Designing a minibinder against the arginine repressor

A leucine on a surface loop was the most distinctive residue of the binding site on the target, the arginine repressor from Pseudonocardiaceae. The binder was a helical miniprotein of 92 residues.

Target sequence, possibly a single domain of the protein: MESRMDQRERTEILEAAGFTVLGEAADVHGTTPEAATRSVANLAVRPQIRVDAEADDSVGRTEQAWRDNAEAVGLLAEDGSCYVCITGPGAFELPWALVRPPSRPGFLSGLLERAGSIDVVSIAASGSPVVGLFEEEDENWIINVELPR

Starting binder: GRIRRGLKAMARRMRRNAKRFFDEEEAEEFEEILEEAEEELEEVVEELKELGDEGDDAYVDAANNELAHALEDVFLAYPEKAKAQRARRRRQ

A model of the two together, with the target as the first chain:
Amino acid sequence: MESRMDQRERTEILEAAGFTVLGEAADVHGTTPEAATRSVANLAVRPQIRVDAEADDSVGRTEQAWRDNAEAVGLLAEDGSCYVCITGPGAFELPWALVRPPSRPGFLSGLLERAGSIDVVSIAASGSPVVGLFEEEDENWIINVELPR
Amino acid sequence: GRIRRGLKAMARRMRRNAKRFFDEEEAEEFEEILEEAEEELEEVVEELKELGDEGDDAYVDAANNELAHALEDVFLAYPEKAKAQRARRRRQ
């Protein structure tokens, strides 16, 4: 039986992967982690970016694609921060983590090692967009969803 | 056909989503529910194949979107049932 993740364990995972954890929030402009996750994990939503998961360098390429996409869609605030949640049993019950991703590469491989997954859902401090990063069957998907404000 | 393959692909993705968010017991319970829904949707697949042309990309996309919504309804309903059961167990 897997234990449910608590906030202390998540903070340790994020910090070990290289994130700076700055705080938390129950929602961002009314959007909870669960609501955001449902918007990007929806079966009817298609990815804007697909990264081949079969290659040896797939995690590194996925991280670079995530970073390029984050810049393109305005995910990160001026100080480099955004809100994230990672997946796992109990993850929907945790608040958003306010984080700053490390400038140097390696945070996705760190998440894979520490959490067993590269899955990350993020939201911009303005409340939109939501960015989903999910390990799929043969690909890693990056999905952008704009939310009404 | 293309519509059936779409249903199978979406069901596989939903199983991955369940593993992302449910513990092992919840995921096993959800799997039984999903299998039943998938069997019922096989009949819808056959109806959709009779109503339109699987060579028409727009038709296939619309059919797969209908199936996606049906599967999402199953997923959306499950968390409330699981929360209620967990609350009852905690009170025992």

All structures and effects described here were predicted by computation, with each interface assessed in a model rather than measured.

At the start, that leucine, the target's Leu43, lay among Met10, Arg13 and Met14 of binder helix 1 and Ala68, Leu71 and Glu72 of helix 3. Arginines along helix 1 faced the target's acidic Asp119, Glu136 and Glu137, while helix 3 ran past the target's Arg38. Each mutant was made from the best design so far, called the baseline, and compared with it.

1. With the starting design as the baseline, E72L with R86L sharply lowered predicted affinity. In helix 3, the binder's Glu72 had rested against target Asn42 and Leu43 and hydrogen-bonded to the Leu43 backbone, while its Arg86 had formed a salt bridge with target Glu93, despite lying near target Arg4. A leucine side chain can supply neither polar interaction. The mutant could not be placed reliably on the target, and the cost could not be assigned to either mutation alone.

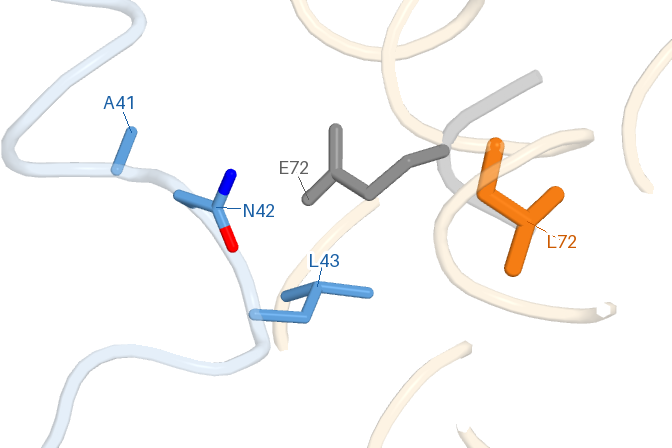
E72L beside target Ala41, Asn42 and Leu43, with the old side chain in gray, the new one in orange and target residues in blue. These views use one predicted model apiece and draw its polar contacts as dashes; the text counts only contacts that most of the models share.

2. Compared with the baseline, the binder carrying L71Q showed a large loss of predicted affinity. Leu71, in binder helix 3, had packed against target Leu43, and with glutamine there the model found no convincing complex. A polar amide was probably a poor substitute in the hydrophobic surroundings of the target's leucine.

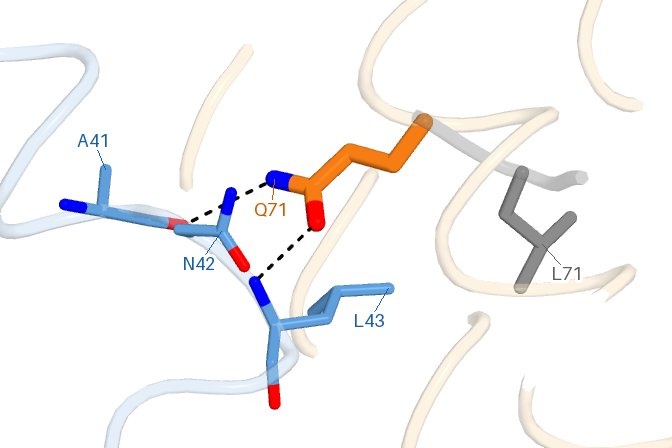
L71Q with target Ala41, Asn42 and Leu43.

3. The computed effect of R20Y with F21D on binding was strongly detrimental. Arg20 of binder helix 1 had formed salt bridges with target Asp119 and Glu136 and a hydrogen bond to the Glu135 backbone. Its neighbor Phe21 had lain against target Thr37, Thr87 and Phe92. The mutant had no dependable binding mode, plausibly because it lost both a complementary charge and a nonpolar ring.

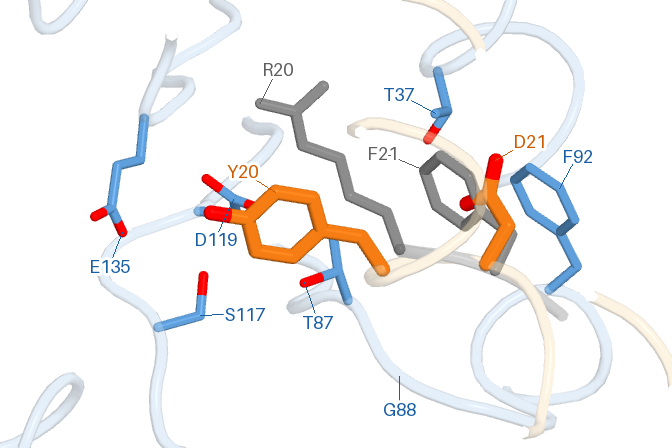
R20Y and F21D overlaid on the baseline pose, with target Thr37, Thr87, Phe92, Asp119 and Glu135.

4. The next mutant combined F75K and L76S, and was predicted to bind far more weakly than the baseline. In binder helix 3, Leu76 had leaned on target Arg38, which Phe75 only grazed. Lysine may have brought an unwelcome positive charge toward that arginine, but the modelled complex was too uncertain to show this or to separate the two mutations.

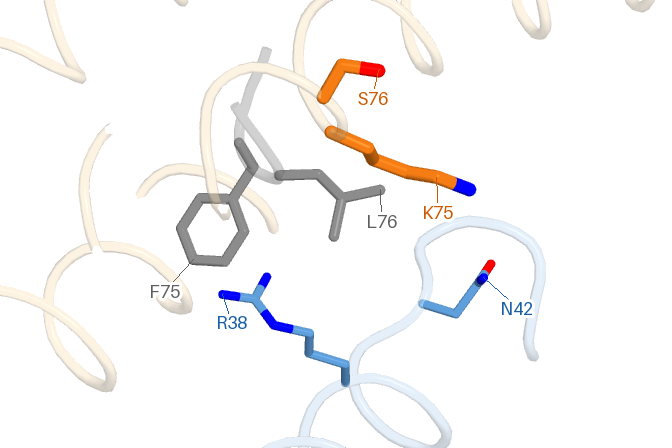
F75K and L76S near target Arg38 and Asn42.

5. Mutant R13T with R86D, modelled against the target, gave a large loss in affinity. Arg13 of binder helix 1 had touched target Leu43 and Trp141, paired with Glu136 and hydrogen-bonded to the Asn42 backbone. Threonine was probably too short to span these residues, and aspartate at binder position 86 reversed the charge that had paired with target Glu93. No reliable pose emerged, and either mutation could have been responsible. The starting design remained the baseline.

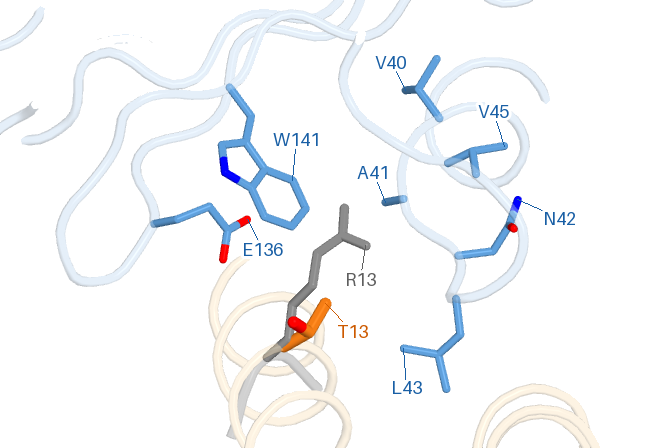
R13T among target Asn42, Leu43, Glu136 and Trp141.

6. In the M10L and E72N mutant, the predicted interaction with the target was strengthened. Leu10 in binder helix 1 kept methionine's contact with target Leu43. Asn72 in helix 3 kept the contacts of the glutamate and added a hydrogen bond to target Asn42. Elsewhere, binder Ala68 reached target Ala44, and binder Arg13 lost its bond to the Asn42 backbone. A short, neutral amide may have suited this loop, although neither mutation was tested alone. Both were carried forward.

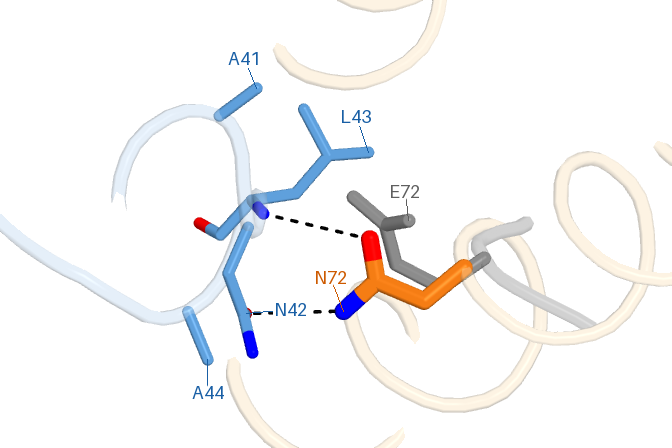
E72N along the target stretch from Ala41 to Ala44.

7. Against this new baseline, A68L lowered predicted affinity. Leucine at this helix 3 position touched target Leu43 and Ala44 just as alanine had, but binder Leu71 lost its contact with Leu43. The larger side chain seemed to crowd out a useful neighbor, and Ala68 was retained.

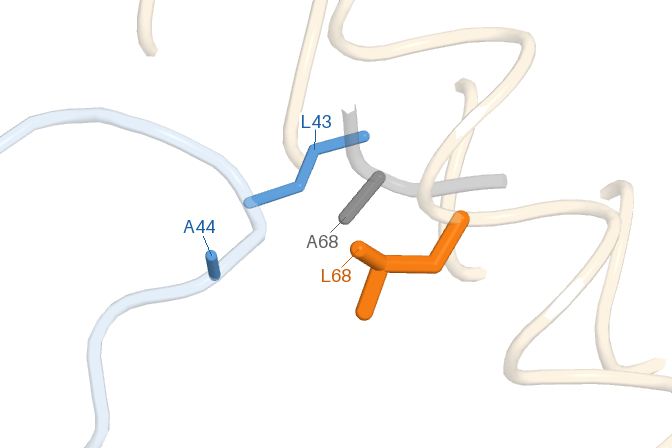
A68L with target Leu43 and Ala44.

8. Relative to the baseline, the binder carrying H69N and L76A showed a large gain in predicted affinity. In binder helix 3, position 69 only brushed target Ala44, both before and after. Ala76 largely gave up leucine's contact with target Arg38, while binder Phe75 now settled against that arginine. The smaller residue may have let the helix sit more comfortably, but these modest shifts did not explain so large a gain. Both mutations entered the baseline, their separate contributions unknown.

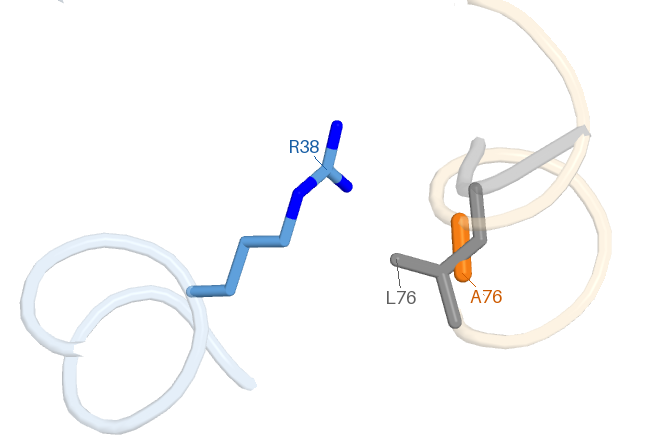
L76A beside target Arg38.

9. The modelled effect of N65E with A68Q on binding was severely detrimental. In binder helix 3, Glu65 lost the faint contact that asparagine had with target Ala44, while Gln68 still touched Leu43 and Ala44. Binder Asn72 stopped packing against target Asn42. New bonds from binder Arg13 to the target backbone and a salt bridge from binder Arg16 to target Glu137 did not compensate. Excess bulk at position 68 would fit the A68L result, though N65E may have contributed. Neither was kept.

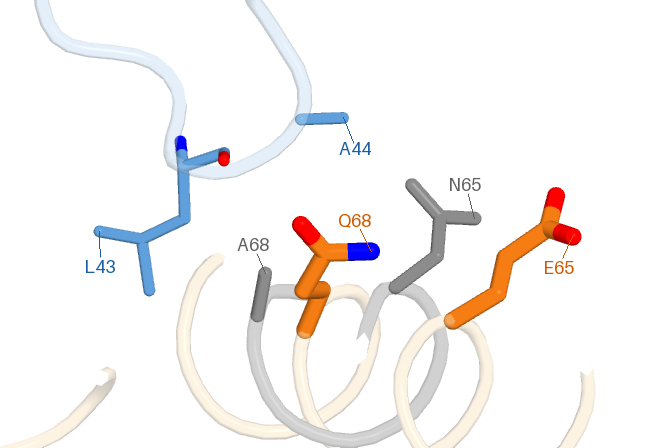
A68Q and N65E near target Leu43 and Ala44.

10. P79L was evaluated next, and this binder was predicted to bind more strongly than the baseline. Pro79 in binder helix 3 had made no lasting contact, whereas leucine lay against target Arg38. Binder Phe21 also reached Arg38, and binder Lys83 formed a salt bridge with target Glu34. In exchange, the binder's Phe75 and Asn72 lost their packing against target Arg38 and Asn42, respectively, and its Arg86 came near target Arg4. Leucine probably helped by adding nonpolar surface and by fitting a helix better than proline. P79L was carried forward.

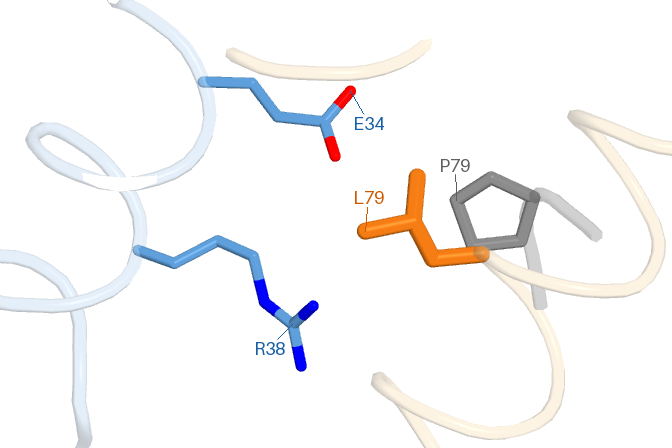
P79L with target Glu34 and Arg38.

11. R4K kept predicted affinity at about the level of the updated baseline. Neither arginine nor lysine at this position in binder helix 1 engaged the target consistently. A salt bridge between binder Asp61 and target Arg46 disappeared at little apparent cost. The baseline stayed as it was.

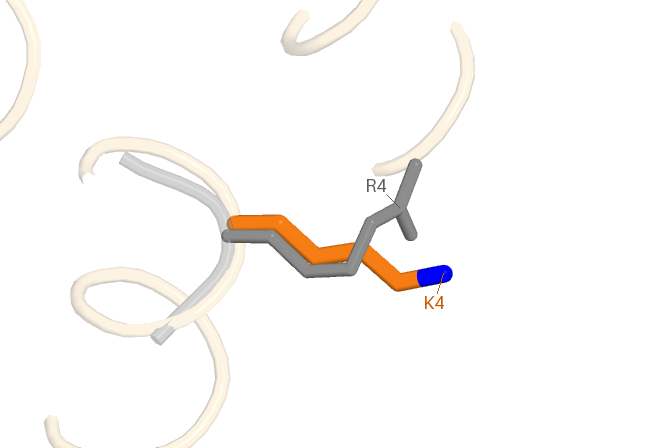
R4K in the binder, with no target residue near enough to be drawn.

12. Compared with the baseline, the binder carrying R16K and E25R showed essentially no change in predicted affinity. Lys16 in binder helix 1 still touched target Glu136, but lost arginine's salt bridge to it and its contact with Glu137. Position 25 in helix 2 stayed off the interface, and binder Lys83 gained packing against target Glu34. The lost bridge thus appeared dispensable, unless the other changes offset it. The pair was not adopted.

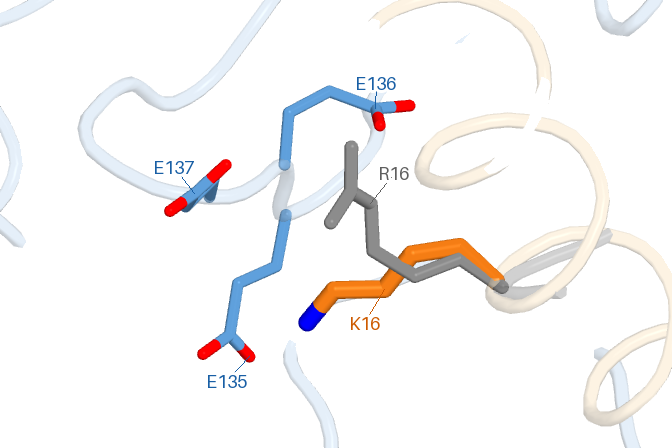
R16K facing target Glu135, Glu136 and Glu137.

13. The computed effect of N65Y on binding was about neutral. Tyrosine in binder helix 3 rested on target Ala44, which asparagine had scarcely reached, while binder Arg89 came close to the like-charged target Arg4. The added contact may have been too minor to matter, or been cancelled by repulsion. Asn65 remained.

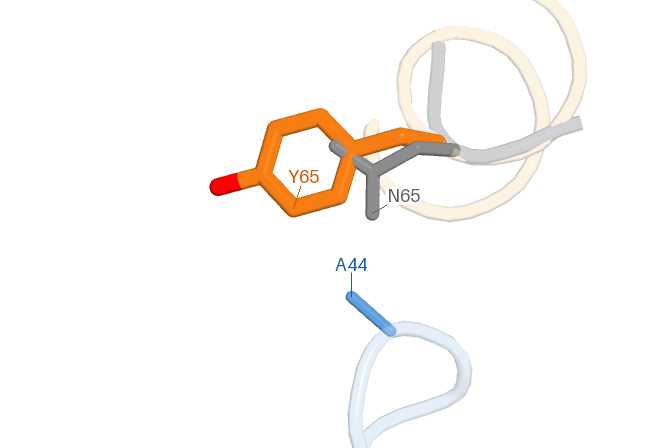
N65Y beside target Ala44.

14. The E24D mutant was expected to bind about as strongly as the baseline. Either acid at this position in binder helix 2 sat near target Glu2, so shortening the side chain left the like charges together. Binder Lys83 again gained packing against target Glu34, without evident benefit, and Glu24 was retained.

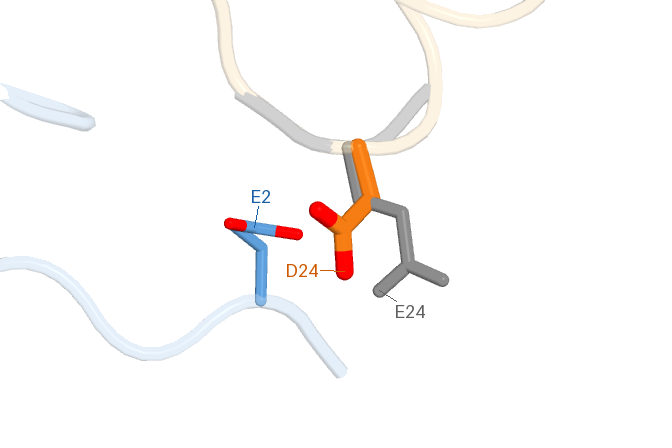
E24D near target Glu2.

15. Mutant F21L with E24Y, assessed against the target, gave a loss in predicted affinity. Leu21 in binder helix 1 still touched target Thr37 and Phe92 but no longer reached Arg38. Tyr24 in helix 2 replaced the like-charge pairing with packing against target Glu2. Binder Leu79 gained contact with target Glu34 and Phe92, as did binder Asn72 with target Asn42, yet the balance was unfavorable. The phenyl ring may have filled its space better than leucine, although the tyrosine could also have carried a cost. The baseline was unchanged.

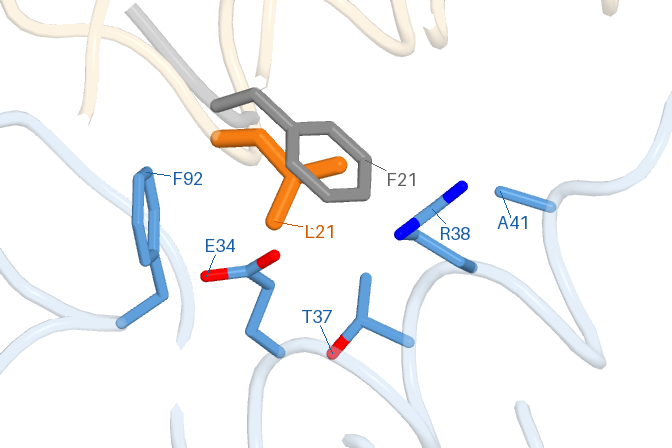
F21L among target Glu34, Thr37, Arg38, Ala41 and Phe92.

16. In the R20A and N72Y mutant, the predicted interaction with the target was greatly weakened. Alanine removed the side chain that had tied binder helix 1 to target Asp119, Glu135 and Glu136 and lain against Thr87 and Phe134. In helix 3, a bulky ring replaced the amide that had hydrogen-bonded to target Asn42 and the Leu43 backbone. Either change might explain why no trustworthy complex was obtained, and neither was kept.

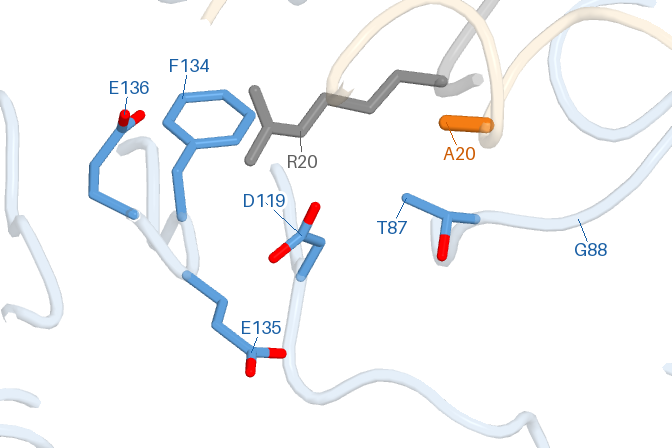
R20A with target Thr87, Gly88, Asp119, Phe134, Glu135 and Glu136.

The best design overall was mutant 10, which carried M10L, H69N, E72N, L76A and P79L. Its interface was modelled with confidence, and its predicted binding was far better than that of the start.

Final binder: GRIRRGLKALARRMRRNAKRFFDEEEAEEFEEILEEAEEELEEVVEELKELGDEGDDAYVDAANNELANALNDVFAAYLEKAKAQRARRRRQ

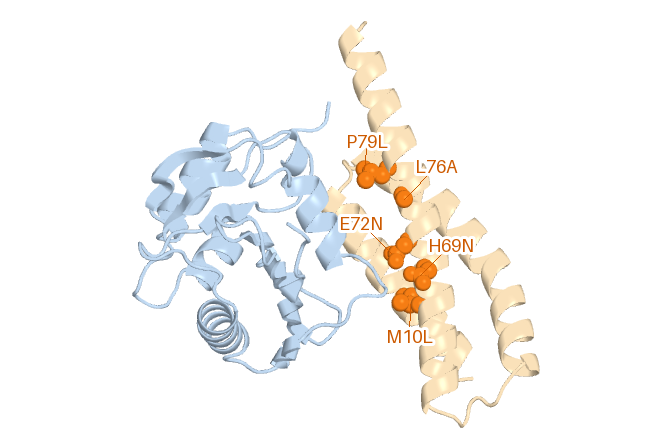
The whole final complex, with the target in pale blue, the binder in pale orange and side chains that differ from the start as orange spheres.

Taken together, the predictions favored a close nonpolar enclosure for target Leu43, formed by the binder's Leu10, Met14, Ala68 and Leu71. Single mutations gave the clearest evidence here: position 71 did better with a hydrophobic side chain and position 68 with a small one. Beside them, the best design used a compact hydrogen-bonding Asn72. On helix 1, the models favored keeping Arg20 against target Asp119 and Glu136, the long Arg13 across Leu43 and Trp141, and the aromatic Phe21 against Thr37, Arg38 and Phe92, although these preferences came from paired mutations. Near target Arg38, they favored leucine over proline at binder position 79, along with a small Ala76, whose contribution could not be separated from that of Asn69.

The predictions argued against polarity at binder position 71 and bulk at 68 and, less directly, against removing Arg13 or Arg20, replacing Phe21, or placing lysine near target Arg38. The substitutions R4K, R16K with E25R, E24D and N65Y made little computed difference, so an extra contact or salt bridge was not in itself a sign of a better design.